Designing a nanobody against a Cyanovirin-N domain-containing protein

A surface that mixes oily side chains with polar groups poses a double problem: a binder must cover the first while compensating the second for the water they lose. This site, on a Cyanovirin-N domain-containing protein from Rhizoctonia solani, spreads both kinds across strands, loops and a stretch of helix.

Target sequence: MPDLRSFDTCQNMRIKQYNWLVATTTTHSGQEAESEIDLNEFIGMGGVKAYWGGRNLSLFSTHLRMDGTVLQFTMVKMSGPKYDPIIEYEDGSINLKEHIWVDHEGKLVYVS

Starting nanobody: EVQLVESGGGLVQAGGSLRLSCVASGIDFGEHAMAWYRQPPGNERDWVATIFRINTFYADSVKGRFTVSRDNAKNTLYLQMNSLEPEDTATYYCWDYYSKIWGQGTLVTVSS

The two are predicted to dock like this:
């Protein structure tokens, strides 16, 4: 099996440009690296919660941010436009260490 | 401090076009759902269009004639108004659903 390391070995986890996870990782030799991965490629929003294996999480949510390994976000729900569209906000989270790992070269990878 | 400033209103003949702008400051503009509303003289404020990310929604009365768009690099919301009718005469306002702030409005007058 690949020598993948847990996402919780990373530091400075943060979100850039609405949907990019950025973290300080280490290579197998112990060197620090900076790596990015697009969360919209493997997390979607279904009904009232985020799910792995979907797409485009940030198109249905706002204020993506990291708390340790946990991605925090605000779901944006829009109901009928008959009179006045209603936008409702509801906070959610998903723990990225469930499917995000660090490879031998210090790159963030998604493992389904 | 959140501020929304509309511009681009004016007098135009029926059948003409105008583009309205709403410049936002003090918010993370790309994160916010935004809308255009309008208030015809002597009437209530009516919903016109809403945008969140790439999703757009329109009132039936403007569908096919008006286009809402945004430029996140310029913190600017746009409303392209084509095939204008006298019934489109109103003060047009931008609205930020998250901060719940209105702009000051820009007047559009469509003459016969």
């Amino acid at each position: 099996m690949p020598d993948l390391r847990s996402f919780d070995t990373c530091q400075n986890m943060r979100i850039k440009q609405y949907n990019w996870l950025v973290a300080t990782t280490t290579t197998h030799s112990g060197q620090e690296a900076e790596s990015e991965i697009d969360l919209n490629e493997f997390i979607g929003m279904g009904g009232v919660k985020a799910y792995w294996g979907g797409r485009n999480l940030s198109l249905f949510s706002t204020h993506l941010r990291m708390d340790g390994t946990v991605l925090q976000f605000t779901m944006v729900k829009m109901s009928g436009p008959k009179y006045d569209p209603i936008i409702e906000y509801e906070d959610g989270s998903i723990n990225l260490k469930e499917h995000i790992w660090v490879d031998h070269e210090g790159k963030l990878v998604y493992v389904s | 401090e959140v501020q929304l400033v509309e511009s681009g209103g004016g007098l135009v003949q029926a059948g003409g076009s105008l583009r309205l702008s709403c410049v936002a400051s003090g918010i993370d503009f790309g994160e916010h759902a935004m809308a255009w509303y309008r208030q015809p003289p002597g009437n209530e404020r009516d919903w016109v269009a809403t945008i969140f990310r790439i999703n757009t929604f329109y009132a039936d009365s403007v569908k096919g004639r008006f286009t809402v768009s945004r430029d996140n690099a310029k913190n600017t919301l746009y409303l392209q108004m084509n095939s204008l009718e006298p019934e489109d005469t109103a003060t047009y306002y931008c609205w930020d659903y998250y901060s719940k702030i209105w702009g000051q409005g820009t007047l559009v007058t469509v003459s016969s």

Numbering runs sequentially along each chain, without an antibody scheme, and CDR1 to CDR3 are the nanobody's binding loops. All structures and effects on binding here are computed, not measured.

Problem 1. Binder Ala33, in CDR1, only grazes target Ile87 and Tyr89. Does the Ala33→Pro variant show enhanced predicted affinity over the starting design?

Solution. Yes, enhanced in the model. Proline rests against target Ile87, and its ring probably adds nonpolar contact while stiffening the loop. The replacement is carried forward.

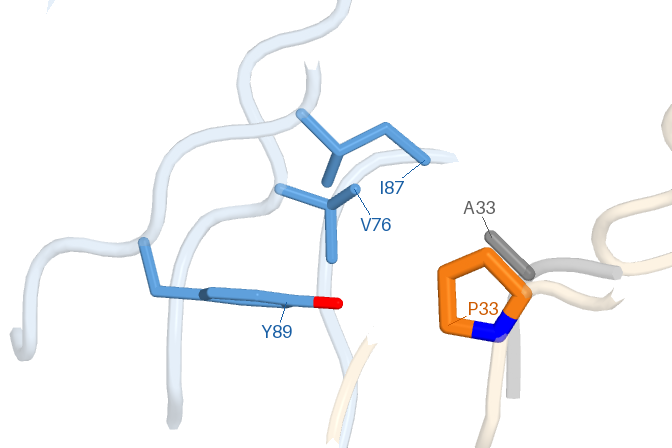
Ala33→Pro beside target Val76, Ile87 and Tyr89, with the old side chain gray, the new one orange and target residues blue. Dashes in these pictures mark polar contacts in a single prediction; the text goes by what most predictions agree on, which may be fewer bonds.

Problem 2. Consider Tyr98→Arg in CDR3, where tyrosine lies against target His63 and Tyr89 and hydrogen-bonds to Tyr89 through its backbone. Does this raise, lower or preserve predicted binding?

Solution. It lowers predicted binding, so Tyr98 stays. Arginine merely brushes both partners, and the lost packing and hydrogen bond are the likely cost.

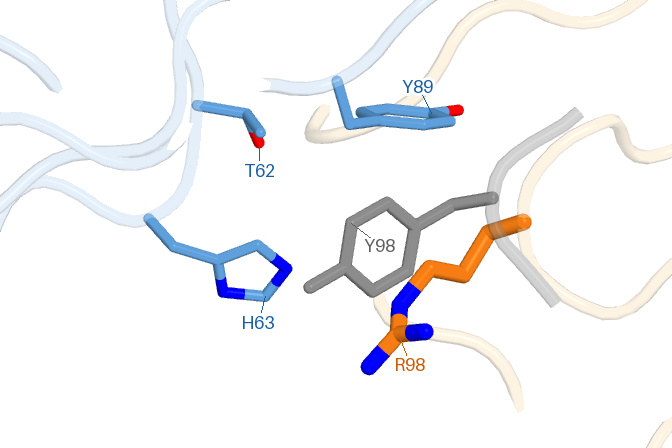
Tyr98→Arg with target Thr62, His63 and Tyr89.

Problem 3. Binder Tyr97, in CDR3, sits against target Ile87. Is Tyr97→Phe predicted to hold the target more firmly than the best design so far does?

Solution. No, far less firmly in the model, and Tyr97 stays. No reliable bound arrangement emerges. Only a hydroxyl is removed, which suggests that it matters, though the contacts do not show why.

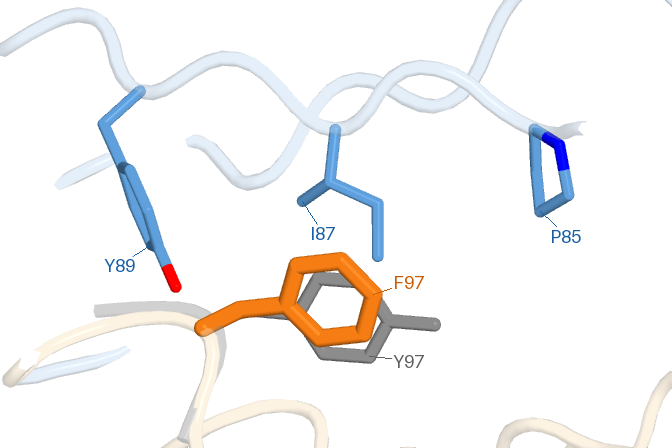
Tyr97→Phe with target Pro85, Ile87 and Tyr89.

Problem 4. Binder Phe52, in CDR2, contacts target Thr62 and Val76. How would you describe the expected impact of Phe52→Ile on binding?

Solution. Negligible, the prediction suggests, and Phe52 stays. Isoleucine meets target Val76, Met78 and Ile87, and binder Thr50 also reaches Met78. However, binder Glu31 loses its hydrogen bonds to target Thr62, and binder Tyr37 its packing against target Asp84. Gains and losses seem to cancel.

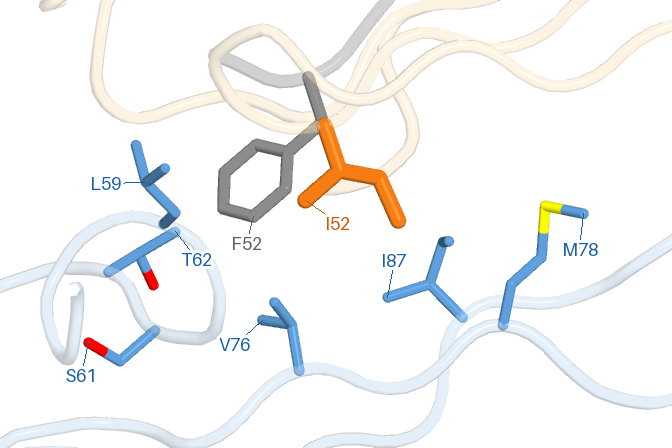
Phe52→Ile with target Thr62, Val76, Met78 and Ile87.

Problem 5. Binder Tyr98 contacts target His63 and Tyr89, its backbone bonding to the latter. Does Tyr98→Ser enhance predicted affinity over the best design so far?

Solution. No, predicted affinity is greatly diminished, so the variant is dropped. Serine hardly reaches target Tyr89, and binder Tyr37 stops packing against target Asp84. New contacts from binder His32 to target Tyr89 and binder Pro33 to target Val76 apparently cannot compensate for so short a side chain.

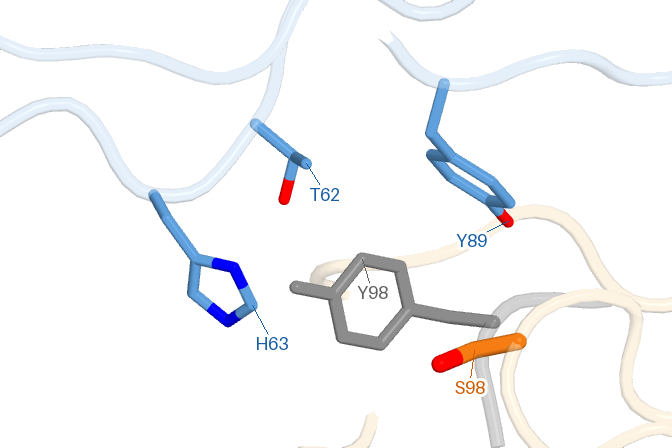
Tyr98→Ser with target Thr62, His63 and Tyr89.

Problem 6. Consider Tyr97→Val, which exchanges the ring lying against target Ile87 for a small branched group. Does it raise, lower or preserve predicted binding?

Solution. It sharply lowers predicted binding and is discarded. The complex cannot be modelled with confidence, so a poor fit in the ring's place is only a guess.

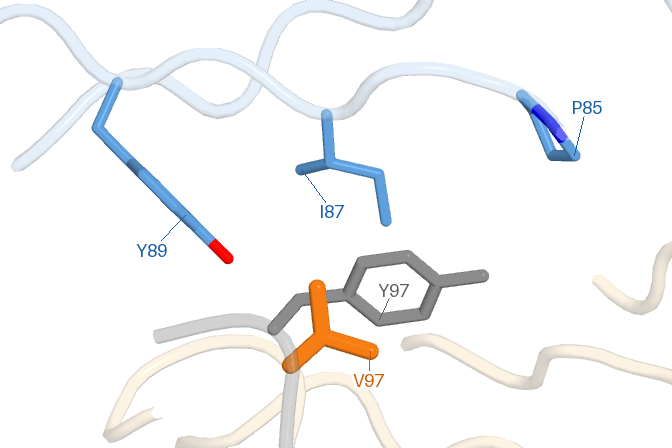
Tyr97→Val with target Pro85, Ile87 and Tyr89.

Problem 7. Binder Gly30, in CDR1, lightly touches target Tyr18. Would Gly30→Thr leave the target bound more firmly in the model?

Solution. No, much less firmly by prediction, and Gly30 stays. The variant has no dependable placement. Glycine permits backbone angles that other residues resist, and the loop may need them.

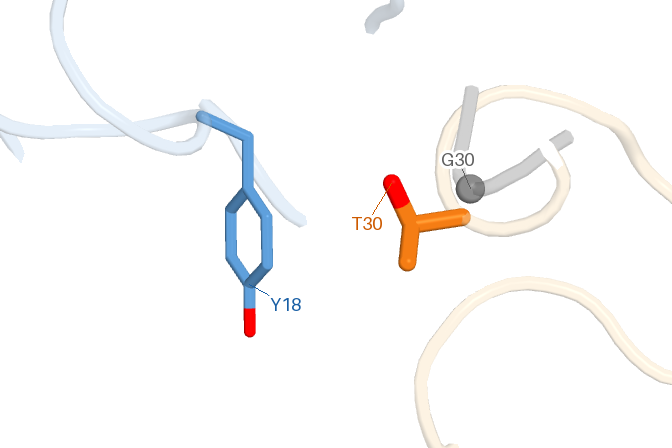
Gly30→Thr with target Tyr18.

Problem 8. Binder Tyr97 leans on target Ile87. What impact on binding would you expect from Tyr97→Ser?

Solution. Negative, as computed, so it is not kept. Serine still contacts target Ile87 and hydrogen-bonds to target Tyr89, while binder His32 gains contacts with target Thr62 and His63. These additions do not explain the decline.

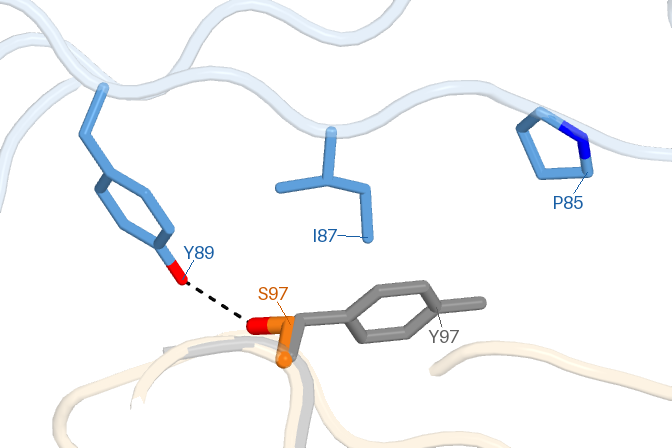
Tyr97→Ser with target Pro85, Ile87 and Tyr89.

Problem 9. Binder Glu31, in CDR1, lies against target Tyr18 and His63 and hydrogen-bonds to target Thr62 and the His63 backbone. Does Glu31→Arg enhance predicted affinity?

Solution. No, modelled affinity is severely diminished, and Glu31 stays. No trustworthy complex results. A hydrogen-bond acceptor becomes a longer donor of opposite charge, which probably breaks the network.

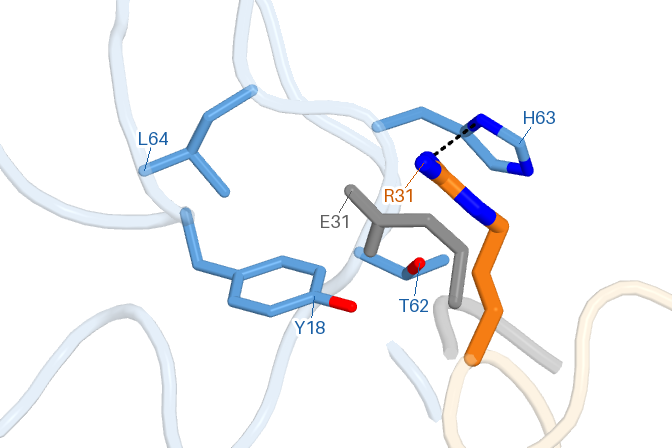
Glu31→Arg with target Tyr18, Thr62 and His63.

Problem 10. Consider Gly30→Asp, at the glycine that skims target Tyr18. Does it raise, lower or preserve modelled binding?

Solution. It lowers modelled binding and is dropped. Aspartate makes the same faint contact. As with threonine, a side chain may restrict the loop while offering little in return.

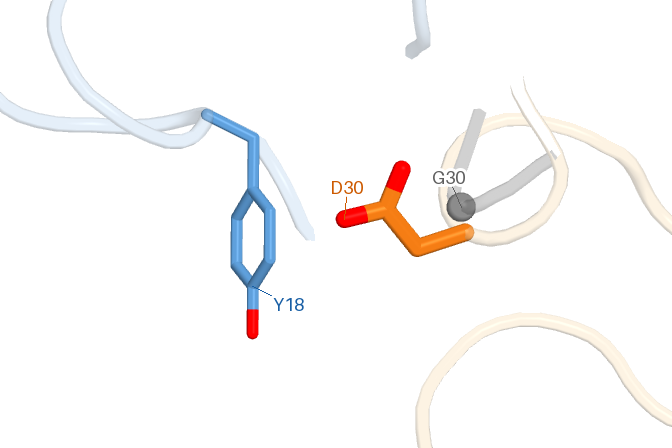
Gly30→Asp with target Tyr18.

Problem 11. Tyr97→Leu puts an aliphatic chain where the ring meets target Ile87. Is the target predicted to be held more firmly?

Solution. No, less firmly in the model, so Tyr97 remains. Leucine contacts target Ile87 and its backbone bonds to target Tyr89, but binder Tyr37 loses its packing against target Asp84. Given the phenylalanine, valine and serine results, this position seems to favor ring and hydroxyl together.

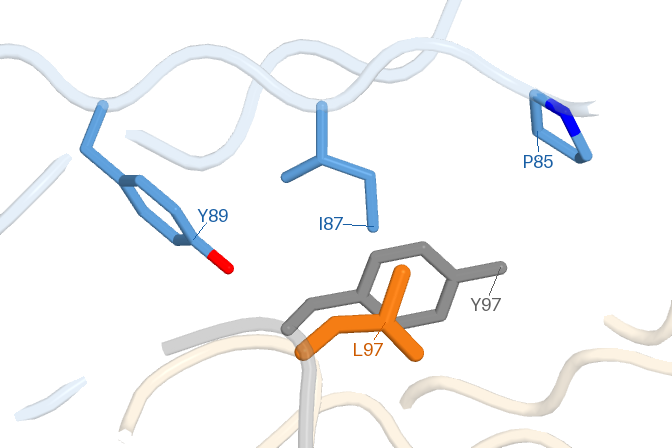
Tyr97→Leu with target Pro85, Ile87 and Tyr89.

Problem 12. Binder Arg53, in CDR2, presses against target Tyr18 and Leu59 and hydrogen-bonds to the backbone of target Ser58 and Ser61. How would you describe the predicted impact of Arg53→Tyr?

Solution. Strongly negative in the computation, and Arg53 stays. The binder's placement becomes uncertain. Tyrosine probably cannot imitate the way arginine donates hydrogen bonds to neighboring backbone carbonyls.

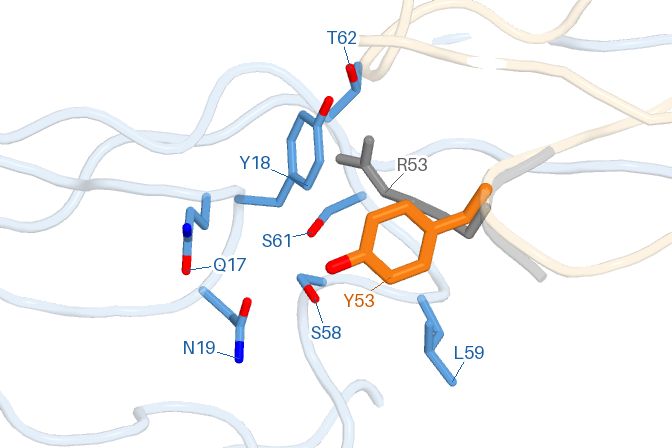
Arg53→Tyr, laid onto the earlier design's pose, with target Tyr18, Ser58, Leu59 and Ser61.

Problem 13. Binder Asn55, in CDR2, scarcely reaches target Leu59. Does Asn55→Arg show enhanced predicted affinity over the best design so far?

Solution. Yes, greatly enhanced in the model, and it is carried forward with Pro33. Arginine hydrogen-bonds to the backbone of target Leu59 and lies along Leu59 and Phe60, while binder Phe52 gains contact with target Leu59 and Ser61. The longer chain likely covers nonpolar surface while delivering its charged tip to a carbonyl at the helix end.

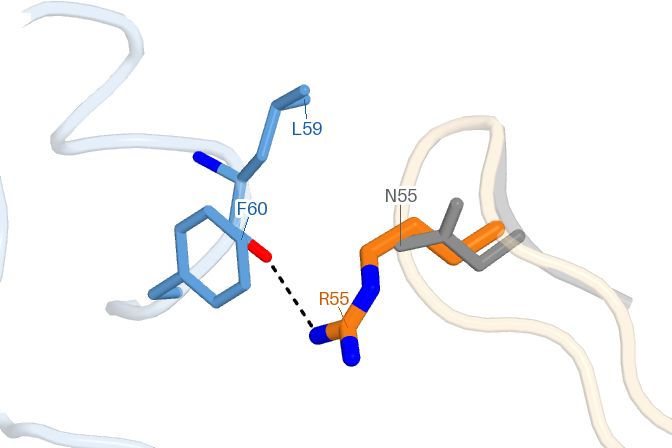
Asn55→Arg with target Leu59 and Phe60.

Problem 14. Consider Ser99→Asp in CDR3, where serine has no persistent target contact. Does it raise, lower or preserve predicted binding?

Solution. It roughly preserves predicted binding, and Ser99 stays. Aspartate finds no lasting partner either, which probably explains the indifference.

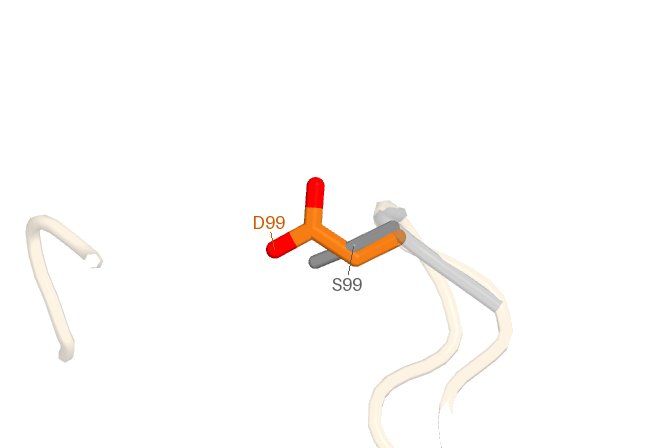
Ser99→Asp, with no target residue close enough to draw.

Problem 15. Binder Phe29, in CDR1, makes no lasting contact with the target. Would Phe29→Ala leave the target bound more firmly in the model?

Solution. Yes, more firmly by prediction, and Ala29 joins Pro33 and Arg55 in the best design so far. Alanine has no steady contact itself, but binder Asp28 now packs against target Tyr18 and hydrogen-bonds to it. Removing the bulky ring may let the loop resettle.

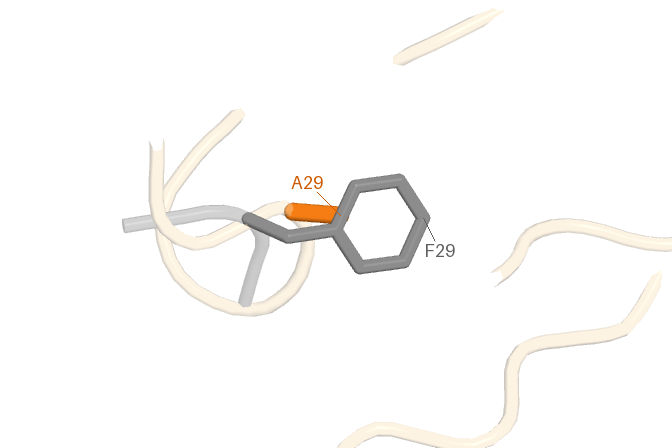
Phe29→Ala, with no target residue close enough to draw.

Problem 16. Binder Asp28, in CDR1, touches and hydrogen-bonds to target Tyr18. What impact on binding would you expect from Asp28→Trp?

Solution. Negative, according to the model, so Asp28 stays. Tryptophan lies against target Gln17 and Tyr18 without the hydrogen bond, which appears to be worth more than the added surface.

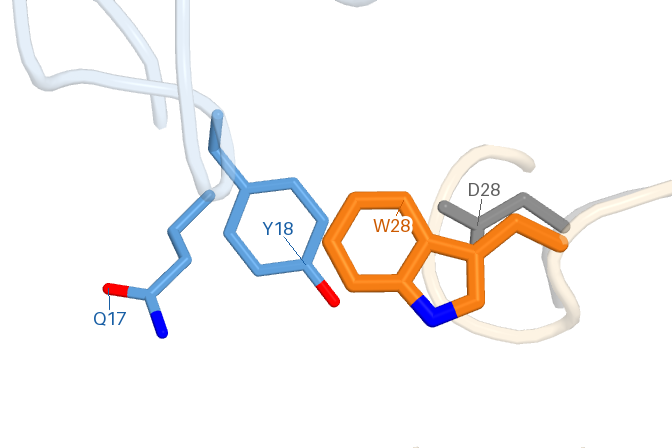
Asp28→Trp with target Gln17 and Tyr18.

Problem 17. Binder Arg53 contacts target Tyr18 and Leu59 and bonds to the target backbone at Ser58 and Ser61. Does Arg53→Thr enhance computed affinity?

Solution. No, computed affinity is greatly diminished, and the variant is discarded. No convincing complex is found. Threonine is probably too short and, like tyrosine, lacks arginine's array of donors.

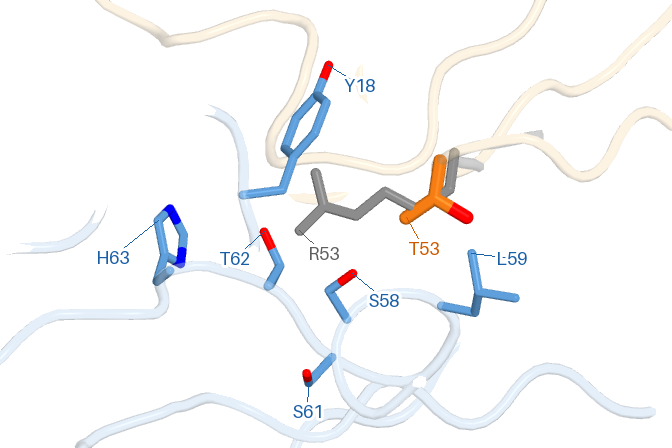
Arg53→Thr with target Tyr18, Ser58, Leu59 and Ser61.

Problem 18. Consider Arg55→Val, at the arginine that covers target Leu59 and Phe60 and bonds to the Leu59 backbone. Does it raise, lower or preserve predicted binding?

Solution. It lowers predicted binding, so Arg55 stays. Valine keeps no consistent target contact. Like the original asparagine, it seems to lack the reach.

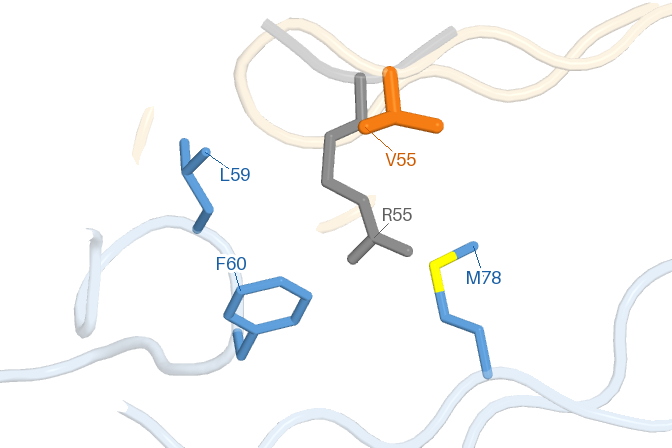
Arg55→Val with target Leu59, Phe60 and Met78.

Problem 19. Binder Tyr98 rests on target His63 and Tyr89, with its backbone bonded to Tyr89. Is Tyr98→Glu predicted to hold the target more firmly?

Solution. No, about as firmly in the model, and Tyr98 stays. Glutamate keeps those contacts and adds a hydrogen bond to target His63, while the backbone of binder Tyr97 loses one to target Tyr89. Keeping both partners engaged probably sets glutamate apart from arginine and serine.

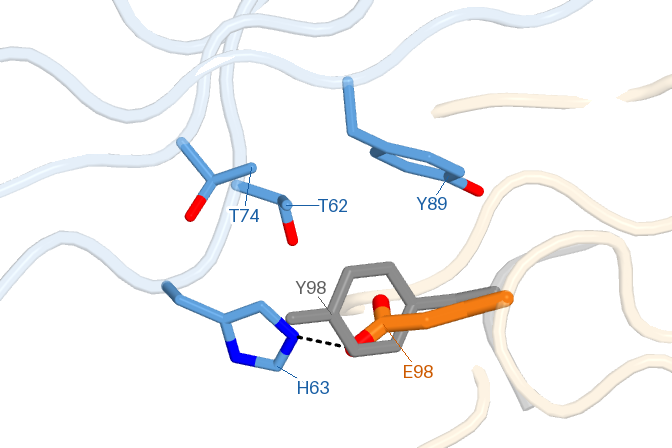
Tyr98→Glu with target His63, Thr74 and Tyr89.

The best design overall carries Phe29→Ala, Ala33→Pro and Asn55→Arg. It is predicted to bind far better than the start, with a confidently modelled interface.

Final sequence: EVQLVESGGGLVQAGGSLRLSCVASGIDAGEHPMAWYRQPPGNERDWVATIFRIRTFYADSVKGRFTVSRDNAKNTLYLQMNSLEPEDTATYYCWDYYSKIWGQGTLVTVSS

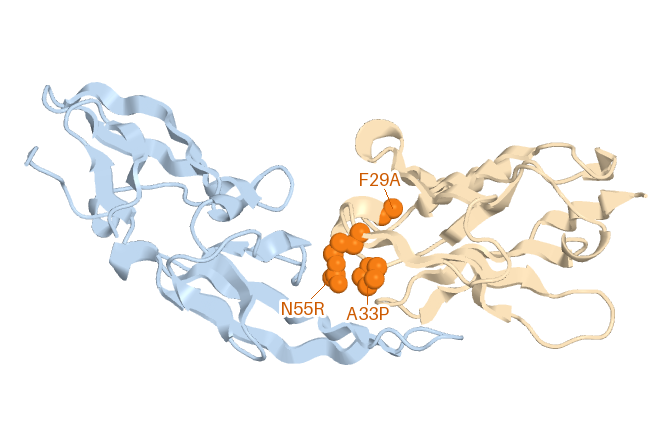
The final complex, with the target pale blue, the binder pale orange and side chains that differ from the start as orange spheres.

The predictions favor a binder that reaches the target's backbone from Ser58 to His63 with long polar side chains: arginine at binder positions 53 and 55, and glutamate at 31. Against target Ile87, they favor binder Pro33 and Tyr97. Binder position 98 should engage target His63 and Tyr89, as tyrosine and glutamate do, while position 52 accepts either hydrophobic phenylalanine or isoleucine. Near target Tyr18, they favor a hydrogen-bonding binder Asp28 followed by small Ala29 and Gly30. Binder Tyr37 and Trp47 also contact the loop around target Asp84, but go untested.

The predictions argue against replacing binder Gly30, Glu31, Arg53 or Tyr97, shortening position 55, placing serine or arginine at 98, or trading the hydrogen bond at 28 for bulk.